# A minibinder for a bacterial cell division protein

The surface we are covering, on a bacterial cell division protein, is mostly helical, with loops along its edges. It mixes nonpolar side chains with lysines and other polar groups, and our 64-residue minibinder lays two helices across it.

The target sequence is: MVIPQPQQREATDRPLLPAEHNALKQLVTKLAAATGEPSKQIWQSMLELSGVKDGELIPAKLFNHLVTWLQARQTLSQQNTPTLESLQMALKQPLDASELAALSAYIQQKYGLSAQSSLSSAQAEDILNQLYQRRVKGIDPRDMQPLLNPFPPMMDHVAKYGNASRAVDTVSRDYPDAGLAGSLAPTK

The starting binder is: SARARLAADVMGFIIDDQANYDRTLRRYNETRGDGPEAEKLRDELDFYAEVIRQLTAEYNAIIA

Co-folded model of the target and the binder:
């Protein structure tokens, strides 16, 4: 039996609201400032973690997981020699026994290190990414359905912003030259 | 400075979402203007426009 993608339930879930989407961007810029890593690279890593296919918006069910992943990365960036134990201390949601066992096995298999070993910053980031990919994919499979429509339910979105025609009119009114605005972007 | 770095990062996101909006608009213009695909693309346009609006407000607050 093939388990559907570990993404959010399609029938009852919504994509992120613009404010939630931008809250993630604010957290990304904060992490970029703390680490020196380019914010666009962190954003791309977040998209890969989310498991969202090209042309799909991030499901709202993932919001808290992505927030806590970004916050954990920021906390770990301040540690000189992280360990699996210090990772546990950085998490707002502590590792359960299954997660601890899986991460310990991963560390041994990929790096040849014990669970108590000091990790490089790159190794700690890799381990954190493995944890959060597991957490994202571990969302209840009964709530995961094949994606028949990448943007379900569009009616909830239209109801929130009125109708789709007004939404398009709002975009045209507020950003008539979004790709041509000299103060916001270089001319093509 | 930290403030200048933050402003540049936010501007980079605005530019990226402008590109997302433009690409979505081109795809919308290739539809008949009705039907399920056109409705999805309108919702995407609305999403990116509101994202850009909020990011622009944040950018302006940073540089104020």
């Amino acid at each position: 039996m093939v388990i559907p993608q570990p993404q959010q339930r399609e029938a009852t879930d919504r994509p992120l609201l613009p404010a939630e989407h931008n809250a993630l961007k604010q957290l990304v810029t904060k992490l970029a400032a703390a680490t020196g890593e380019p914010s666009k690279q962190i954003w791309q890593s977040m998209l890969e973690l989310s498991g969202v296919k090209d042309g799909e918006l991030i499901p709202a069910k993932l919001f808290n997981h992505l927030v806590t992943w970004l916050q954990a990365r920021q906390t770990l960036s301040q540690q000189n020699t992280p360990t699996l134990e210090s990772l546990q201390m950085a998490l707002k949601q502590p590792l359960d026994a299954s997660e601890l066992a899986a991460l310990s096995a991963y560390i041994q298999q990929k790096y040849g290190l014990s669970a108590q070993s000091s990790l490089s910053s790159a190794q700690a980031e890799d381990i954190l990414n493995q944890l959060y990919q597991r957490r994202v994919k571990g969302i209840d499979p009964r709530d995961m359905q094949p994606l028949l429509n990448p943007f379900p339910p569009m009616m909830d979105h239209v109801a929130k912003y009125g109708n789709a025609s007004r939404a398009v009119d709002t975009v045209s009114r507020d950003y008539p030259d979004a790709g041509l605005a000299g103060s916001l972007a270089p001319t093509k | 400075s930290a403030r200048a770095r933050l402003a540049a990062d936010v501007m980079g996101f605005i530019i990226d979402d402008q590109a997302n909006y433009d690409r979505t608009l081109r795809r919308y213009n290739e539809t008949r203007g009705d039907g399920p695909e056109a409705e999805k693309l309108r919702d995407e346009l609305d999403f990116y426009a509101e994202v850009i609006r909020q990011l622009t407000a944040e950018y302006n607050a940073i540089i104020a």

The binder's first helix covers the target around Lys25, Thr29 and Lys40, while its second runs past target Pro18, His21 and Leu57. Each variant is built from, and compared with, the best design so far, the incumbent. All structures and binding effects here are computational predictions, with no experimental measurement behind them.

1. We begin with F47H and I52P in the second helix. Binder Phe47 rests against target Pro18, His21 and Leu57, while Ile52 has no consistent partner. The pair is predicted to weaken binding greatly. No reliable pose emerges. Proline may disrupt the helix, and histidine is more polar than phenylalanine, but we cannot separate their effects.

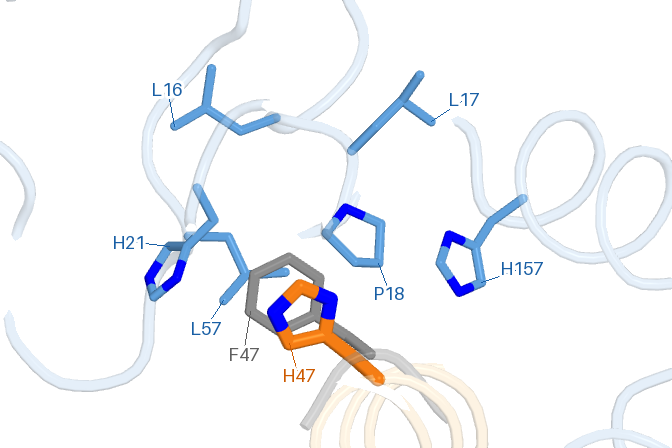
F47H laid onto the earlier pose, with the old side chain gray, the new one orange, and target residues including Pro18, His21 and Leu57 blue. Here and below, any dashes link polar atoms that lie close in one sampled model; the text goes by what most predictions agree on, which may be fewer bonds.

2. F47Y adds a hydroxyl to the same ring, beside target Pro18, His21 and Leu57. This is expected to reduce affinity sharply. The binder shifts, and its tyrosine hydrogen-bonds to target His21 and the Leu16 backbone while touching Leu17, Pro18 and Leu57. These plausible contacts do not explain the loss.

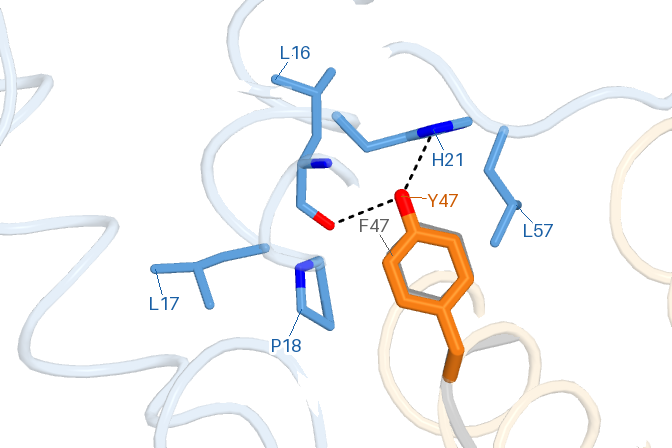
F47Y near target Leu16, Pro18 and His21, with the old binder laid onto the new pose.

3. R42N replaces a second-helix arginine that has no lasting contact with the target. The replacement is predicted to be neutral. Although the pose moves, asparagine finds no partner either, which probably explains the indifference.

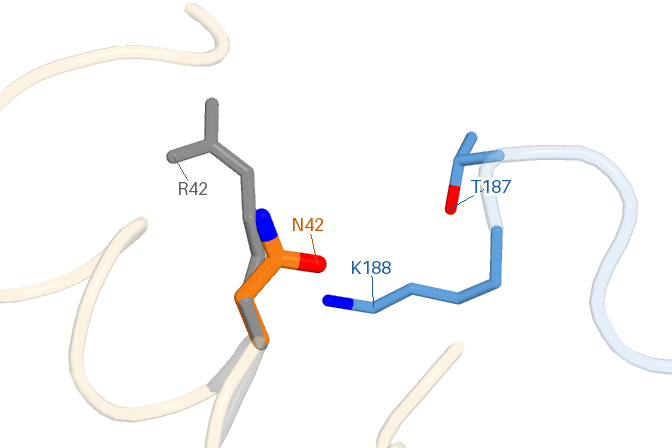
R42N with target Thr187 and Lys188, the old binder laid onto the new pose.

4. With F47V, a small branched side chain replaces the ring lying on target Pro18, His21 and Leu57. It is predicted to be strongly deleterious. Valine reaches only Leu57, apparently too short to span the patch. In the altered pose, binder Glu44 gains contact with target Leu57, but binder Asp9 leaves target Thr29 and binder Val51 loses its backbone hydrogen bond to target Asn22.

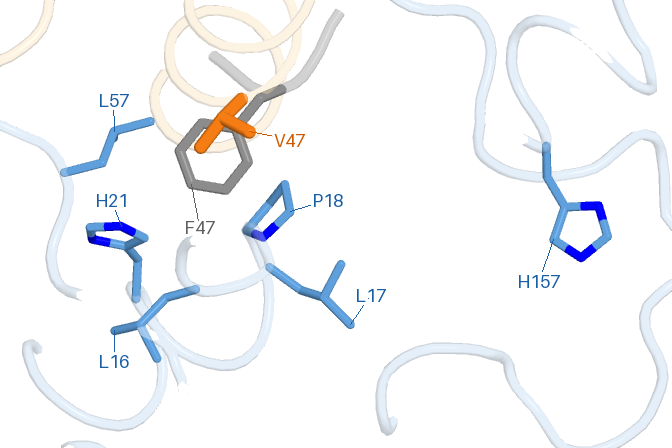
F47V beside target Pro18, His21 and Leu57.

5. F47M offers that same patch a flexible nonpolar chain in place of the ring. This is predicted to weaken binding substantially. Methionine keeps the same partners, and the shifted binder even adds contacts, including a hydrogen bond from its Tyr48 to the target's Gly55 backbone. Perhaps a flat, rigid ring fits in a way that contacts alone do not capture.

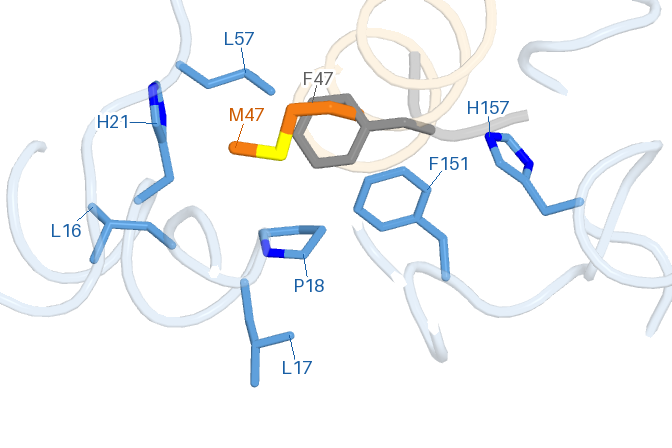
F47M among target Pro18, His21, Leu57 and Phe151.

6. In the first helix, we combine R5Y and D17N. Binder Arg5 hydrogen-bonds to the backbone of target Ala32 and Glu37, and binder Asp17 forms a salt bridge with target Lys25. The combination is expected to reduce affinity greatly. The binder can no longer be placed with confidence. Losing either polar anchor, or both, could be responsible.

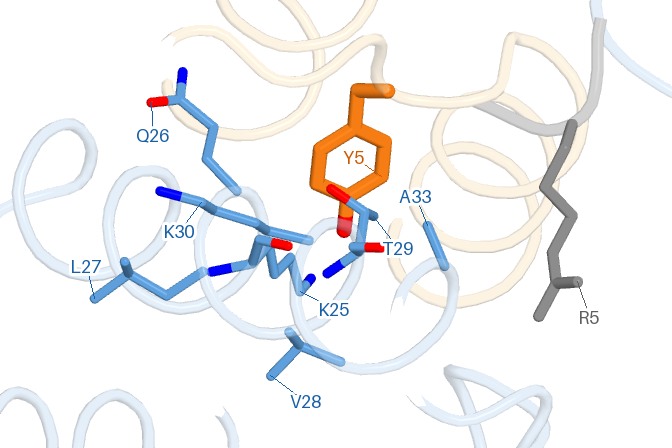
R5Y laid onto the earlier pose, with target Lys25, Thr29 and Ala33.

7. E50R reverses the charge of a second-helix residue that leans on target Pro18. It is predicted to be highly deleterious, so the starting design remains the incumbent. Arginine still touches Pro18 in a shifted pose, suggesting that its charge or bulk is the difficulty.

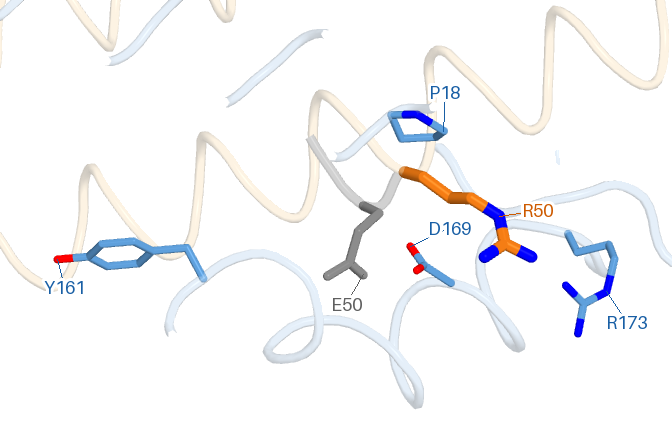
E50R with target Pro18, Tyr161, Asp169 and Arg173.

8. D22N and D43A remove a negative charge from each helix. Binder Asp22 only grazes target Gly179, and binder Asp43 has no regular partner. Together they are predicted to strengthen binding, and both enter the incumbent. The pose adjusts, bringing binder Ala43 and Phe47 against target Leu147. Alanine plausibly suits that leucine better than a carboxylate does, though this variant alone cannot assign the credit.

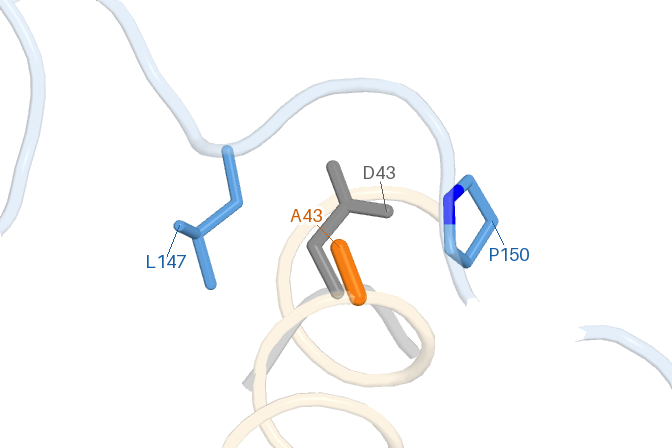
D43A near target Leu147 and Pro150, with the old binder laid onto the new pose.

9. Next come E44D and Y48M, at second-helix positions that both touch target Leu57 in the incumbent. The pair is predicted to weaken binding severely. Binder Asp44 hardly reaches Leu57, Met48 has no stable contact, and Ala43 leaves target Leu147. New contacts with target Phe151 and Lys25 apparently cannot compensate, but either replacement could be the cause.

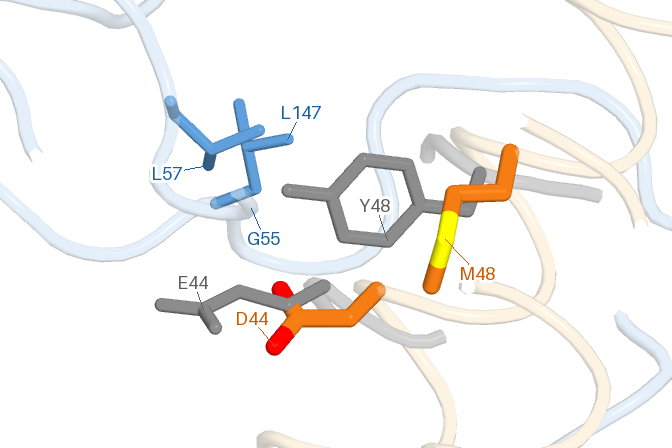
E44D and Y48M beside target Gly55, Leu57 and Leu147.

10. N22D restores aspartate at a binder position without a partner, while F47Y alters the ring now touching target Leu17, Pro18, His21, Leu57 and Leu147. This variant is predicted to be neutral and is not kept. Tyrosine again hydrogen-bonds to target His21 and the Leu16 backbone. Notice that only binder Ala43 distinguishes this sequence from the much poorer second variant, so alanine is predicted to be beneficial, at least alongside tyrosine.

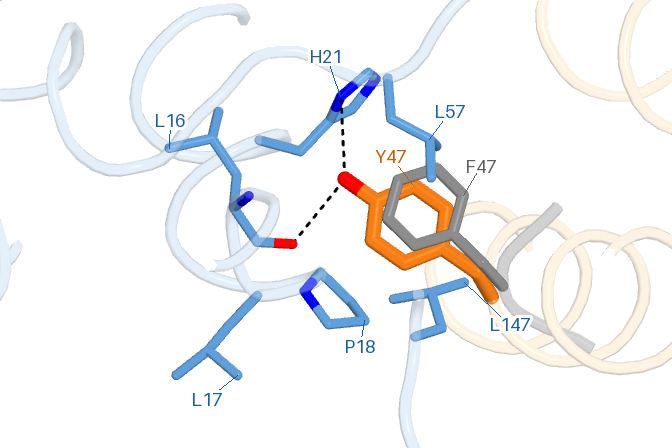
F47Y with target Leu16, His21, Leu57 and Leu147.

11. Y48W enlarges the second-helix aromatic residue that sits against target Leu57. The replacement is expected to enhance affinity, and we carry it forward. With the binder repositioned, tryptophan lies against target His21 and Gly55. Its broader ring probably bridges the target's helix and neighboring loop more effectively.

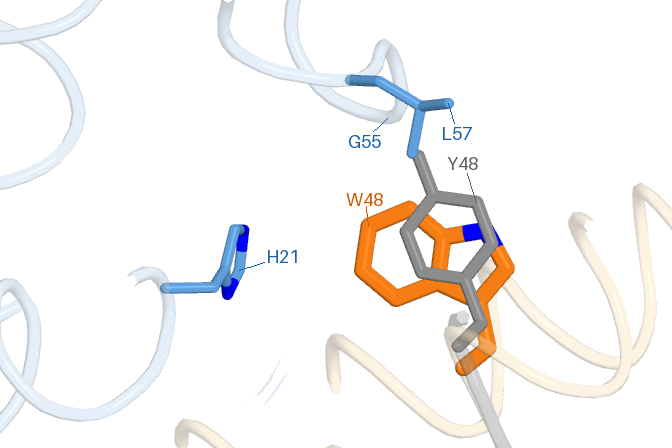
Y48W beside target His21, Gly55 and Leu57.

12. Y21H changes a first-helix tyrosine that just brushes target Ala164. Predicted binding is essentially unchanged, and the incumbent stays. Histidine makes no persistent contact, suggesting that the original touch contributes little.

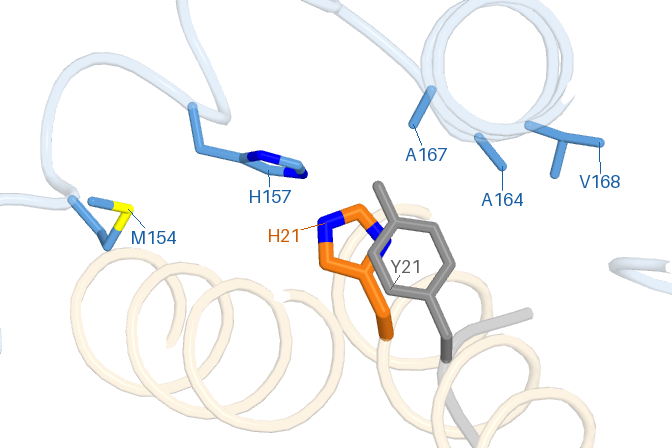
Y21H near target Met154, Ala164 and Val168.

13. E50D shortens the binder's acidic side chain at target Pro18. This is predicted to be neutral, so we keep glutamate. Aspartate preserves the contact. Set beside the arginine variant, this suggests that a shorter acid is acceptable where a long, positive side chain is not.

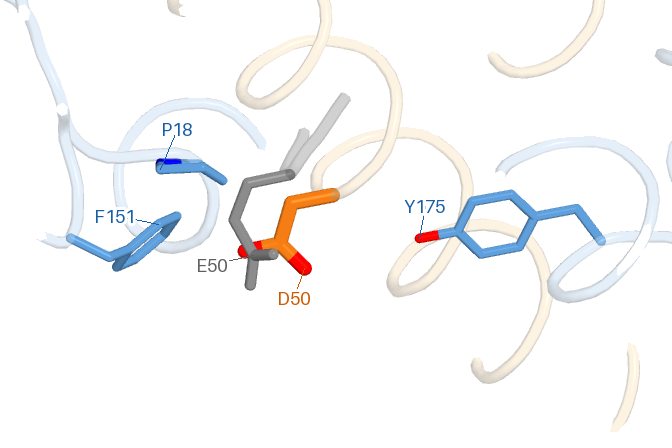
E50D with target Pro18, Phe151 and Tyr175.

14. We now pair A43Q with N60K in the second helix. Binder Ala43 touches target Leu147 and Asn149, while Asn60 has no settled partner. Affinity is expected to stay about the same, and neither is retained. Binder Gln43 keeps Leu147, Lys60 reaches target Tyr175, and binder Glu58 loses its hydrogen bond to target Gln26. Gains and losses may cancel.

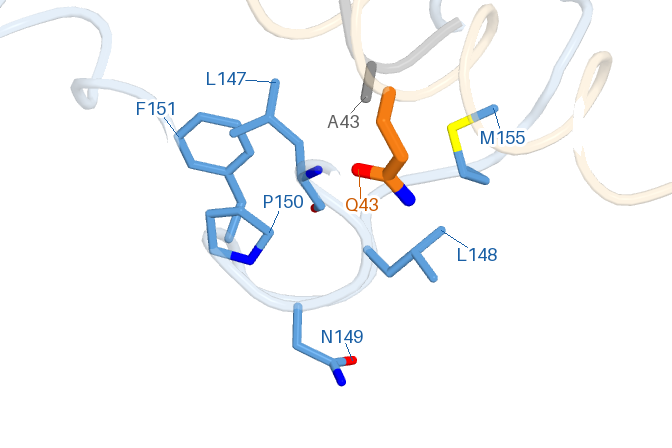
A43Q beside target Leu147, Asn149 and Phe151.

15. L25Y replaces a first-helix leucine that skims target Ala164. The effect is predicted to be neutral, and leucine stays. Tyrosine settles against target Val158, a contact that seems to offer no net advantage.

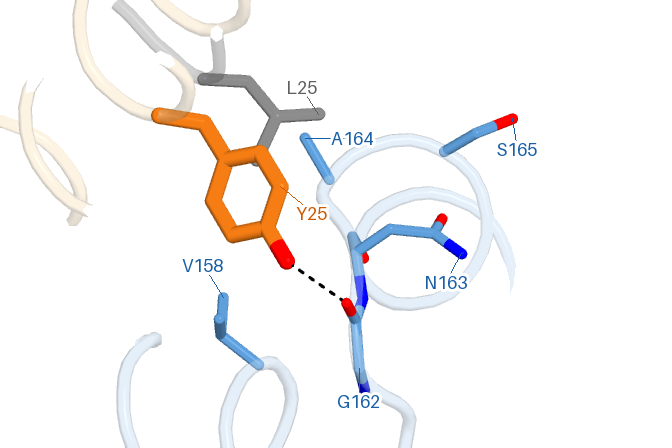
L25Y near target Val158 and Ala164.

16. F47Y now comes alone, with binder Ala43 and Trp48 in place and the original ring touching target Leu17, Pro18, His21, Leu57 and Leu147. It is predicted to leave binding much as it is, so phenylalanine remains. Tyrosine hydrogen-bonds to the target's Leu16 backbone and adds contact with Leu16 and Phe151, but gives up His21. Tolerance of the hydroxyl appears to depend on the surrounding binder residues.

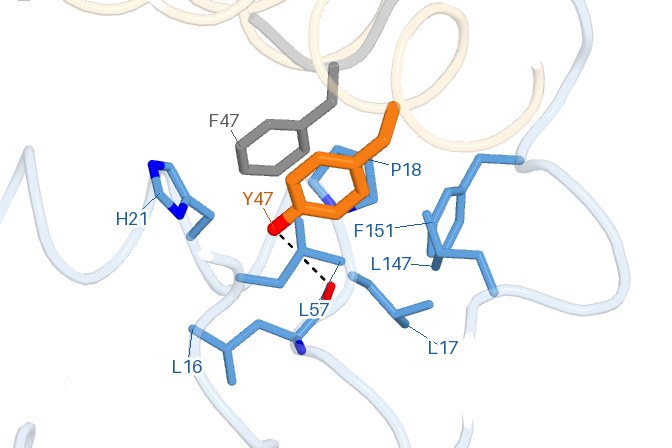
F47Y among target Leu16, Pro18, His21, Leu147 and Phe151.

17. D16L puts leucine in place of the first-helix aspartate that forms a salt bridge with target Lys40. This is predicted to be neutral and is not adopted. Leucine makes only glancing contact with target Trp43 and Asp54, and binder Glu58 loses its hydrogen bond to target Gln26. The bridge seems dispensable, perhaps because water competes for those charges.

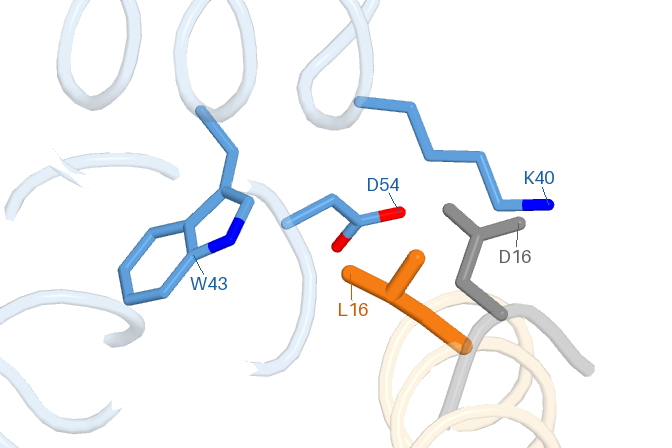
D16L with target Lys40, Trp43 and Asp54.

The best design overall carries D22N, D43A and Y48W. Together they are predicted to strengthen binding greatly over the start, with a confidently modelled interface.

The final sequence is: SARARLAADVMGFIIDDQANYNRTLRRYNETRGDGPEAEKLRAELDFWAEVIRQLTAEYNAIIA

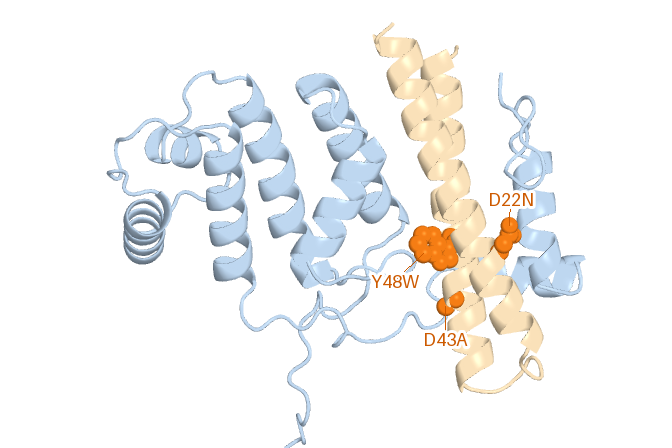
The whole final complex, with the target pale blue, the binder pale orange, and side chains that differ from the start as orange spheres.

So what does this target want? The predictions favor aromatic side chains on the binder's second helix: Phe47 against target Leu17, Pro18, His21, Leu57 and Leu147, and Trp48 against target His21 and Gly55. They also favor an uncharged residue such as alanine at binder position 43, facing target Leu147, and accept either acid at position 50. Tyrosine at 47 is tolerated with Ala43 present, but its hydrogen bonding brings no predicted gain.

On the first helix, the modelled interface retains binder Phe13 against target Val28, Trp43 and their neighbors, although no variant tests it. Binder Arg5 and Asp17 supply polar anchors, while the salt bridge from binder Asp16 appears optional. The predictions argue against valine or methionine at 47, arginine at 50, and the pairs R5Y with D17N, E44D with Y48M, and F47H with I52P.